# Nanobody Substitutions Against a DUF2922 Domain-Containing Protein

Target, a DUF2922 domain-containing protein from Clostridium (possibly one domain of it): METKYLLKMNFKNEEGKQTTLTLKNIKENLAKADVDAAMNAIVDNDIFSSAGGALVSIIDAEIIETTKKTVEA

Starting binder, a nanobody numbered sequentially along its chain: QVQLVETGGGLVQAGGSLRLSCATSGFTLSKKNMGWYRQAPGKERELVASISRRGYTNYADSVKGRFTISRDNAKNTISLEMNSLKPDDTAVYYCNILGRGYGYKPNWGQGTQVTVSS

Co-folded model of the target and the binder:
């Protein structure tokens, strides 16, 4: 059985459209404060650009858990 | 410490105009993406206009074409020009910084009341 965690960070860009940044292989128990700090840093420091311009505000974030298990023979 | 002071509200007839002003302090305005929000009695606060630190603007559909957001970084001021006002625009209007995280506590000013009579 293998469990993996993704962090999807959803932002609004300058055109008013959503842009999603995804981090793979994250910890199951990421603190809300750490996610907030990362997203604020991304917006405040203009780290990423999108087809719709710079990221200007935060929409939300999601942790997605995926579990794979092998079918027994 | 972030401070936001909204002014310019008042009573106007439908079809009239108002210009709201937001004096900012406690942060570097030129580095922040800003917005105007409104809250009518019994409703959630909603974003009606935004302006990026580079000057790109966006508007809620309900105000598009009637409202204009602007910034003056040298004066630490964000403005909202409101034209063709409707009774449905009646609300307390607030300015604030757009970028927030999940644990971020917003610092709201007192707001400024806009009342549009029919």
């Amino acid at each position: 059985m293998e469990t993996k965690y993704l962090l999807k960070m959803n932002f609004k860009n300058e055109e008013g459209k959503q842009t999603t940044l995804t981090l793979k292989n994250i910890k199951e128990n990421l603190a809300k404060a750490d996610v907030d700090a990362a997203m604020n840093a991304i917006v405040d420091n203009d780290i990423f650009s999108s087809a719709g311009g710079a990221l200007v505000s935060i929409i939300d974030a999601e942790i997605i858990e995926t579990t794979k298990k092998t079918v027994e023979a | 410490q972030v401070q936001l002071v909204e002014t310019g509200g008042g009573l106007v007839q439908a079809g009239g105009s108002l210009r709201l002003s937001c004096a900012t302090s406690g942060f570097t305005l030129s580095k922040k993406n800003m917005g105007w929000y409104r809250q009518a009695p019994g409703k959630e606060r909603e974003l009606v206009a935004s302006i990026s630190r580079r000057g790109y603007t966006n508007y809620a559909d309900s105000v598009k074409g009637r409202f204009t957001i602007s910034r003056d970084n040298a004066k630490n001021t964000i403005s909202l020009e409101m034209n063709s006002l409707k009774p449905d625009d009646t609300a307390v209007y607030y300015c604030n910084i757009l970028g927030r995280g999940y644990g971020y506590k917003p610092n709201w000013g007192q707001g400024t009341q806009v009342t549009v009579s029919s």

Everything said here about structure and binding is computed, not measured.

## R53W and L98Y

Honestly, the R53W and L98Y variant looks like a step backward in the predictions, so the baseline stays the starting design. There, the binder's Arg53 in CDR2 hydrogen-bonds to the backbone of the target's Val43 and forms a salt bridge with its Asp46, while Leu98 in CDR3 sits against the target's Val56 and Ser57. The model settles on no reliable placement for either Trp53 or Tyr98. Trp carries no positive charge to answer Asp46, which probably hurts, though the effect of L98Y can't be separated out.

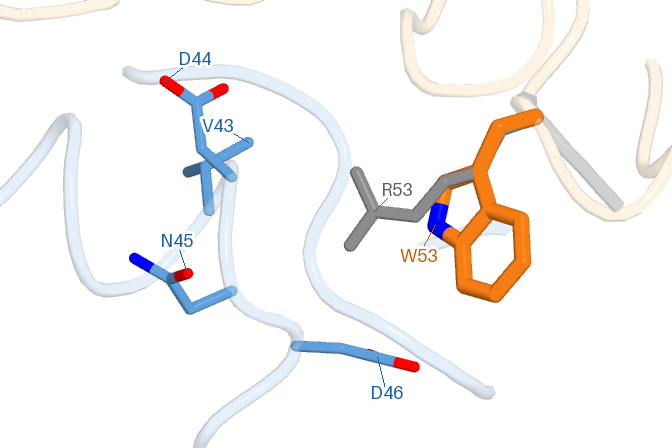
Close-up of R53W near the target's Val43, Asp44 and Asp46, with the old side chain in gray, the new one in orange and target residues in blue. Only one of the repeated predictions is pictured each time, with dashes for its possible hydrogen bonds; the description keeps to bonds found in a majority of the models.

## Y56N and G101I

After Y56N and G101I, the binder is predicted to hold on to the target more loosely than the baseline does, and the baseline is kept. Tyr56 in CDR2 lies against the target's Glu14, and Gly101 in CDR3 makes only slight contact with the target's Asp36 and Ile58. Neither Asn56 nor Ile101 gets a dependable position in the model. One likely problem is bulk: Ile puts a branched side chain where Gly has none.

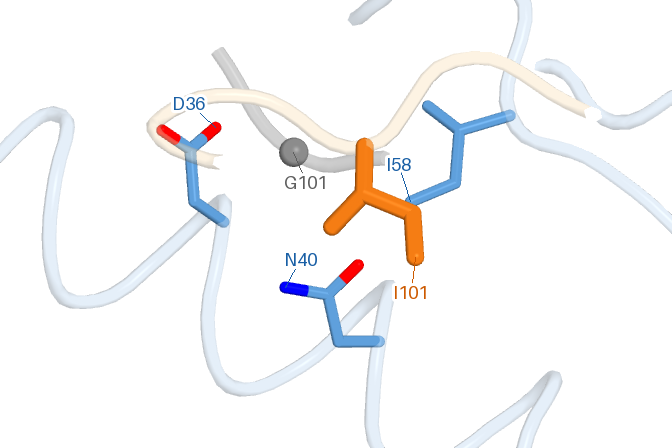
Close-up of G101I beside the target's Asp36, Asn40 and Ile58.

## R54A and Y102H

When R54A and Y102H are modeled together, the complex with the target is predicted to be destabilized, so neither is carried forward. Arg54 in CDR2 pairs with the target's Glu14 through a salt bridge. Tyr102 in CDR3 packs against the target's Lys32 and Asp60, and its backbone hydrogen-bonds to Asp36. The new residues have no trustworthy placement. Ala54 can offer Glu14 neither a charge nor a side-chain hydrogen bond, which may be part of the loss.

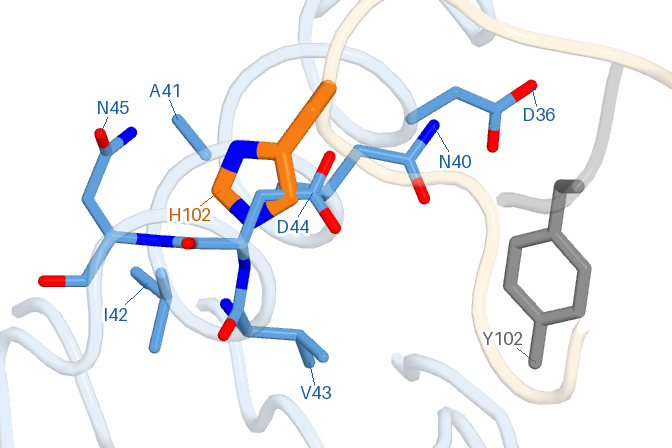
Close-up of Y102H near the target's Asp36, Asn40 and Asp44.

## R53N and R54H

Honestly, the R53N and R54H variant looks like another predicted step backward, and the starting design remains the baseline. Both substitutions fall in CDR2, where Arg53 reaches the target's Val43 backbone and Asp46, and Arg54 reaches its Glu14. The model can't place Asn53 or His54 with any certainty. Asn is polar but uncharged, so it can't replace the salt bridge to Asp46; how much His54 adds to the loss is unclear.

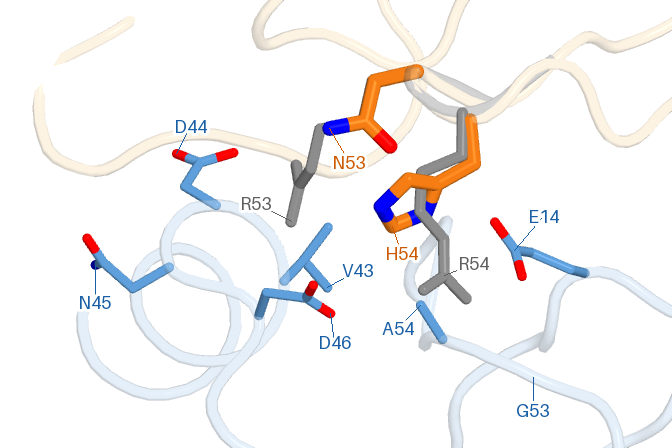
Close-up of R53N and R54H near the target's Glu14, Val43 and Asp46.

## R100W and Y102N

After R100W and Y102N, the binder is expected to hold the target more loosely than the baseline does, so the baseline doesn't change. Arg100 in CDR3 lightly touches the target's Asn40 and Ile58, while Tyr102 packs on Lys32 and Asp60 and uses its backbone to bond with Asp36. Neither replacement takes up a clear position. Trp100 trades a flexible positive charge for a large aromatic ring, which may suit this partly polar spot poorly.

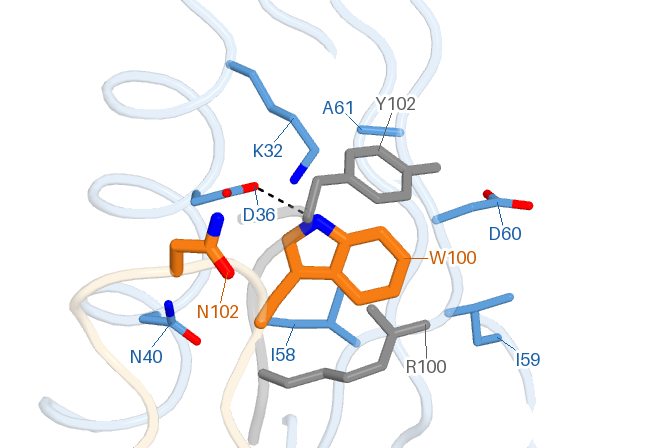
Close-up of R100W and Y102N near the target's Lys32, Asp36, Asn40 and Ile58.

## G99Y and Y102E

When G99Y and Y102E are modeled, the complex with the target is predicted to be stabilized, and this variant becomes the new baseline. Gly99 in CDR3 only grazes the target's Asn40, Ser57 and Ile58. Tyr99 packs on Ile58 and shares a backbone-to-backbone hydrogen bond with it. Glu102 keeps just a slight contact with Asp36, giving up Tyr102's packing, and the binder's Lys32 loses its salt bridge with the target's Asp44. The aromatic surface Tyr99 lays on greasy Ile58 plausibly outweighs those losses, but the pair was not tested separately.

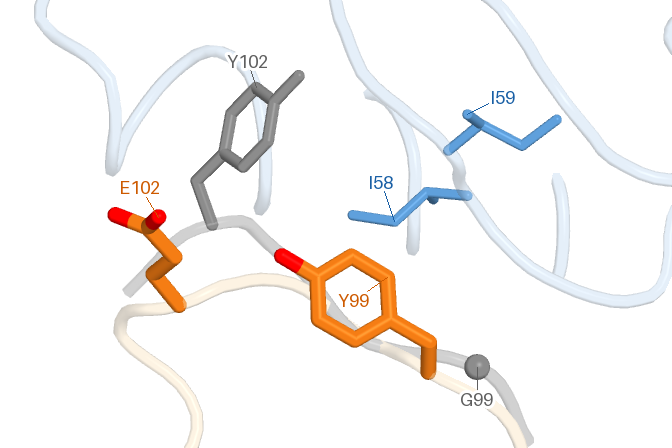
Close-up of G99Y and Y102E, with the target's Ile58 and Ile59.

## N33L and R53G

Honestly, the N33L and R53G variant looks like a big step backward by prediction, and the baseline with Tyr99 and Glu102 is retained. Asn33 in CDR1 hydrogen-bonds to the backbone of the target's Val56 and packs on that residue. Arg53 now bonds to the backbones of both Val43 and Asp44, packs on Asp44 and keeps its salt bridge with Asp46. Leu33 and Gly53 are left without a convincing pose. Neither new side chain can hydrogen-bond, so both sets of polar contacts have probably lost their basis.

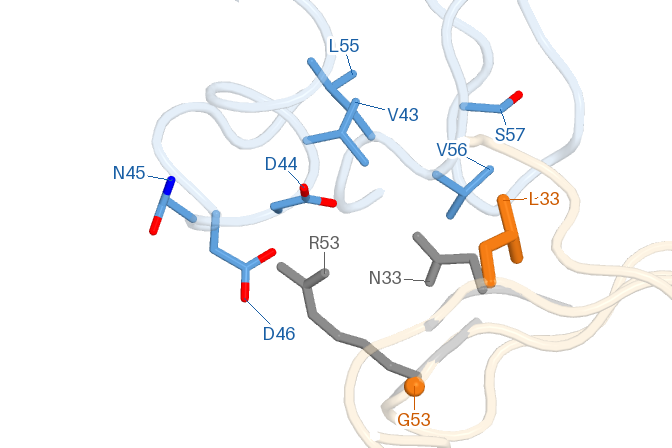
Close-up of N33L and R53G near the target's Val43, Asp44, Asp46 and Val56.

## N58L and E102H

After N58L and E102H, the binder is predicted to hold on to the target far more loosely than the baseline does, so both are dropped. Asn58 in CDR2 lightly touches the target's Glu14, Glu15 and Gly16, and Glu102 in CDR3 has a similarly thin contact with Asp36. No firm placement emerges for Leu58 or His102. Leu is hydrophobic and may sit badly beside two acidic residues, but contacts this slight don't explain so large a drop.

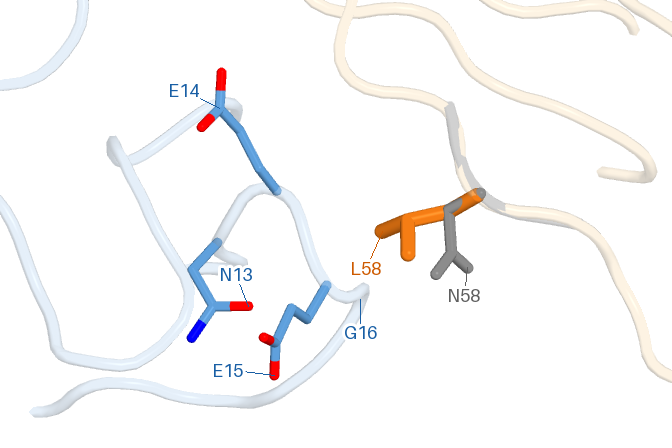
Close-up of N58L near the target's Glu14, Glu15 and Gly16.

## N33E and R53F

When N33E and R53F are modeled, the complex with the target is predicted to be strongly destabilized, and the baseline stands. The contacts at stake are Asn33's hold on the target's Val56 and Arg53's network with Val43, Asp44 and Asp46. The model commits to no position for Glu33 or Phe53. Phe53 likely fails at least partly because it has no positive charge to offer the two Asp residues; the share due to Glu33 is unknown.

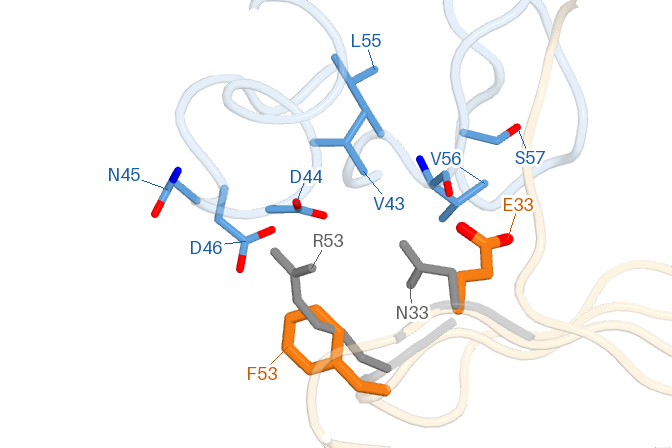
Close-up of N33E and R53F near the target's Val43, Asp44, Asp46 and Val56.

## S52R and Y56F

Honestly, the S52R and Y56F variant looks like a large step backward in the model, so the baseline keeps Ser52 and Tyr56. Both residues are in CDR2 and both lie against the target's Glu14, with Ser52 also hydrogen-bonding to it. The poses of Arg52 and Phe56 are too uncertain to read. A positive charge near Glu14 might sound helpful, but Arg is much larger than Ser and may not fit in its place.

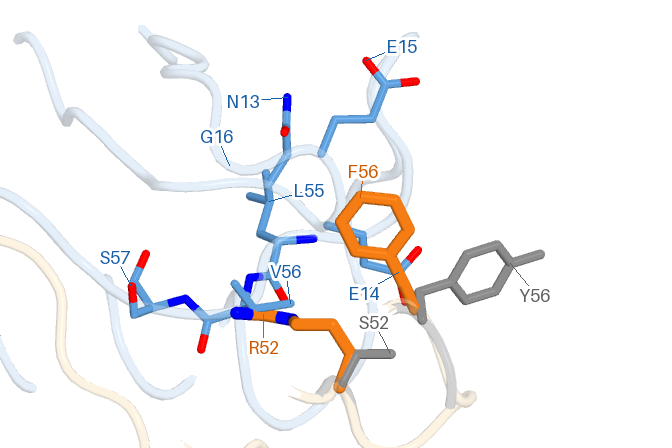
Close-up of S52R and Y56F near the target's Glu14, Glu15 and Val56.

## T57I and Y99L

After T57I and Y99L, the binder is expected to hold the target much more loosely than the baseline does, and neither substitution is kept. Thr57 in CDR2 makes minor contact with the target's Glu14, while Tyr99 in CDR3 packs on Ile58 and bonds to it backbone to backbone. Ile57 and Leu99 have no settled placement. Leu99 is still hydrophobic but lacks an aromatic ring, so it may cover Ile58 less well.

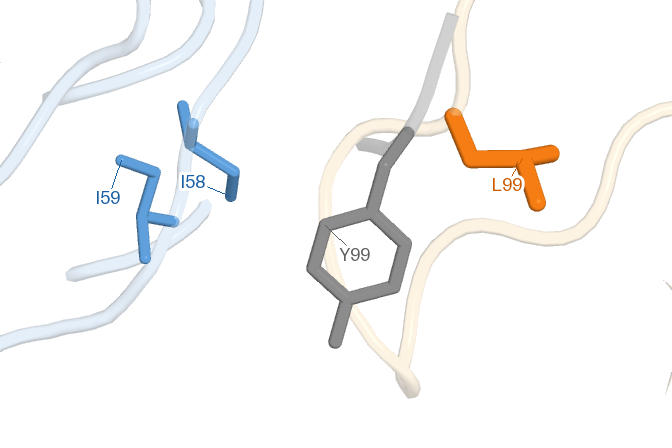
Close-up of Y99L near the target's Ile58 and Ile59.

## S52G and R54K

When S52G and R54K are modeled, the complex with the target is predicted to be badly destabilized, so the baseline holds. Ser52 hydrogen-bonds to the target's Glu14 and packs on it; Arg54, in this baseline, has only loose contact with Glu14 and Asp46. Gly52 and Lys54 can't be positioned with confidence. Gly has no side chain to bond with Glu14, a probable cost. Lys54 keeps the positive charge, yet that doesn't rescue the pair.

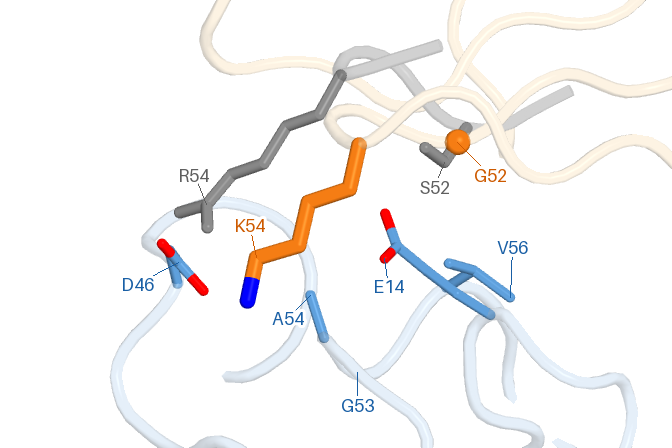
Close-up of S52G and R54K near the target's Glu14, Asp46 and Val56.

## G101F and E102N

Honestly, the G101F and E102N variant looks like a major step backward on prediction, and the baseline is unchanged. These CDR3 neighbors make only light contacts, Gly101 with the target's Asp36 and Ile58, and Glu102 with Asp36. Phe101 and Asn102 both lack a clear pose. Phe is far bulkier than Gly, so crowding is a reasonable suspicion, although the old contacts alone don't account for the size of the loss.

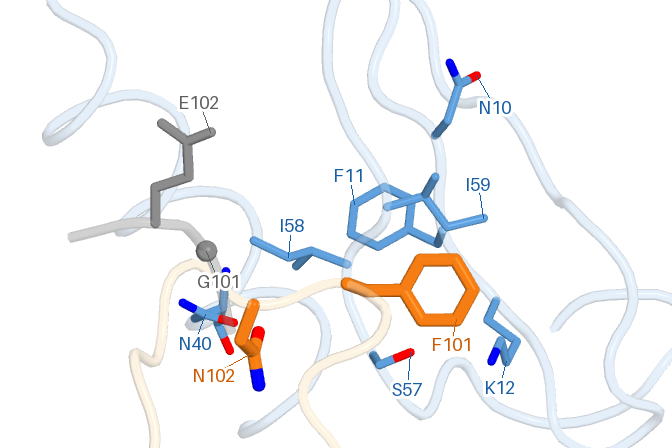
Close-up of G101F and E102N near the target's Asn40, Ser57 and Ile58.

## Y99Q and R100S

After Y99Q and R100S, the binder is predicted to hold on to the target more loosely than the baseline does, so Tyr99 and Arg100 stay. In this baseline, Arg100 packs on the target's Asn40, bonds to it through its backbone and forms a salt bridge with Asp44. Ser100 keeps only the backbone bond, and Gln99 packs on Asn40 instead of Ile58. Asn58 gains a hydrogen bond to the backbone of Glu14, and Glu102 gains contacts with Ala33 and Asp36. Those gains apparently don't repay the lost charge pairing and Ile58 packing.

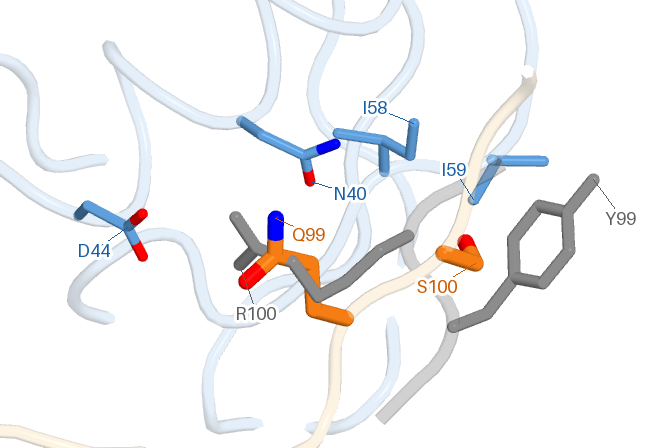
Close-up of Y99Q and R100S near the target's Asn40, Asp44 and Ile58.

## S52D and Y99S

When S52D and Y99S are modeled, the complex with the target is predicted to be heavily destabilized, and the baseline is kept. Ser52 bonds to and packs on the target's Glu14; Tyr99 covers Ile58. Asp52 and Ser99 end up without a believable placement. Asp brings a negative charge toward a negatively charged Glu, so repulsion probably contributes, alongside whatever is lost with Tyr99's ring.

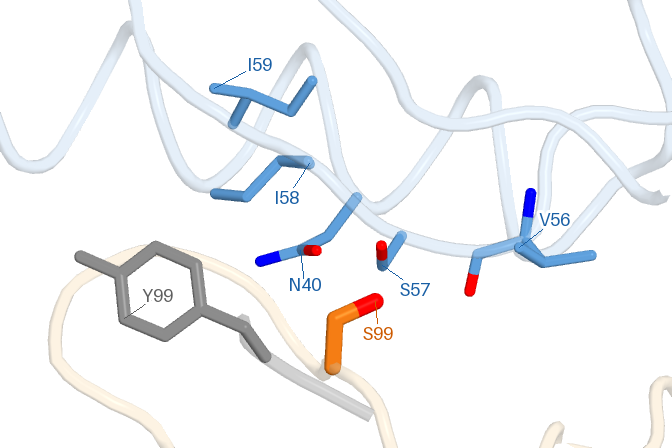
Close-up of Y99S near the target's Asn40, Ser57 and Ile58.

## Y56M and N58S

Honestly, the Y56M and N58S variant looks like an improvement in the predictions, and it becomes the new baseline. Met56 still packs on the target's Glu14, as Tyr56 did. Ser58 packs on Glu15, where Asn58 had only slight contacts with Glu14, Glu15 and Gly16. A small polar residue may suit this acidic edge, but the two substitutions arrive together and the contact changes are modest.

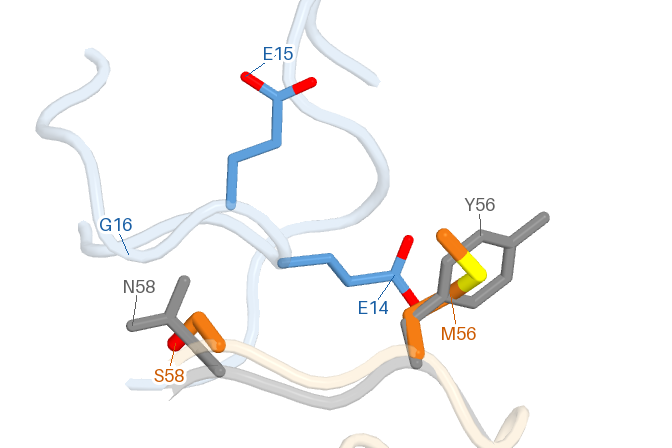
Close-up of Y56M and N58S near the target's Glu14, Glu15 and Gly16.

## Y99F and R100V

After Y99F and R100V, the binder is predicted to hold the target far more loosely than the baseline does, so both are set aside. Tyr99 packs on the target's Ile58, and Arg100 holds Asn40 and Asp44. Neither Phe99 nor Val100 has a reliable pose. Phe keeps the aromatic ring, so the loss of Arg100's charge opposite Asp44 is the likelier culprit, though not a proven one.

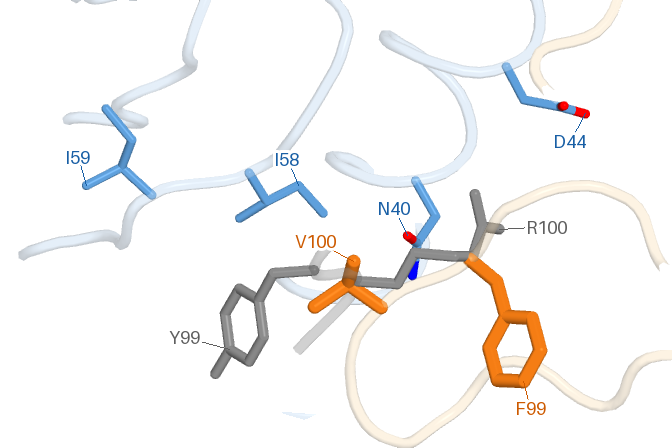
Close-up of Y99F and R100V near the target's Asn40, Asp44 and Ile58.

## K32L and R54S

When K32L and R54S are modeled, the complex with the target is predicted to be stabilized, and the variant replaces the baseline. Position 32, in CDR1, has no steady target contact before or after. In CDR2, Arg54 gives up its salt bridge with the target's Asp46, and Ser54 hydrogen-bonds to Glu14 instead. Short, polar Ser may be a good match there, but the contacts don't show what Leu32 contributes.

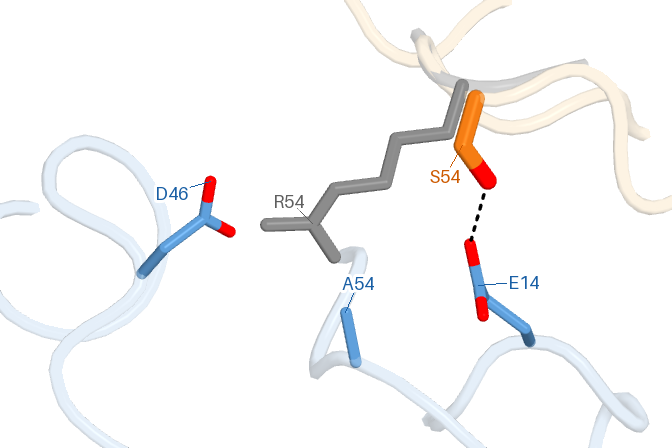
Close-up of R54S near the target's Glu14, Asp46 and Ala54.

## The best design

The best design is this last variant, which carries K32L, R54S, Y56M, N58S, G99Y and Y102E. It is predicted to bind far better than the starting design, with moderate confidence in its interface.

Final binder: QVQLVETGGGLVQAGGSLRLSCATSGFTLSKLNMGWYRQAPGKERELVASISRSGMTSYADSVKGRFTISRDNAKNTISLEMNSLKPDDTAVYYCNILYRGEGYKPNWGQGTQVTVSS

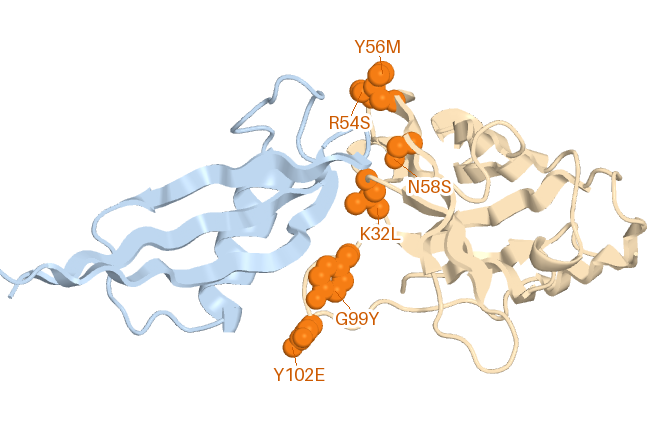
The whole final complex, with the target in pale blue, the binder in pale orange and the side chains that differ from the start as orange spheres.

## What this target wants from a binder

The predictions favor positive charge opposite the target's acidic Asp44 and Asp46. Arg53 and Arg100 supply it, and every variant that replaces either one scores worse, always with a second substitution present. Keep both.

At position 99, the predictions favor Tyr against Ile58. Leu, Gln, Ser and Phe all come out behind, though each was paired, and Phe's result may owe more to the loss of Arg100. In CDR1, Asn33 looks worth keeping for its side-chain bond to the Val56 backbone. Leu98 also seems best left alone, on the thinner evidence of one paired variant.

Around Glu14 and Glu15, small polar side chains look favorable: Ser at 52, 54 and 58. Arg, Gly and Asp at 52 all fare much worse in their pairs. Met is the preferred choice so far at 56, where it packs on Glu14.

Avoid bulk at Gly101, where both Ile and Phe accompany losses. Treat Leu32 and Glu102 as passengers that may or may not help: each came in with a partner, and neither has a strong contact to explain its place. Testing them singly would be the most useful next step.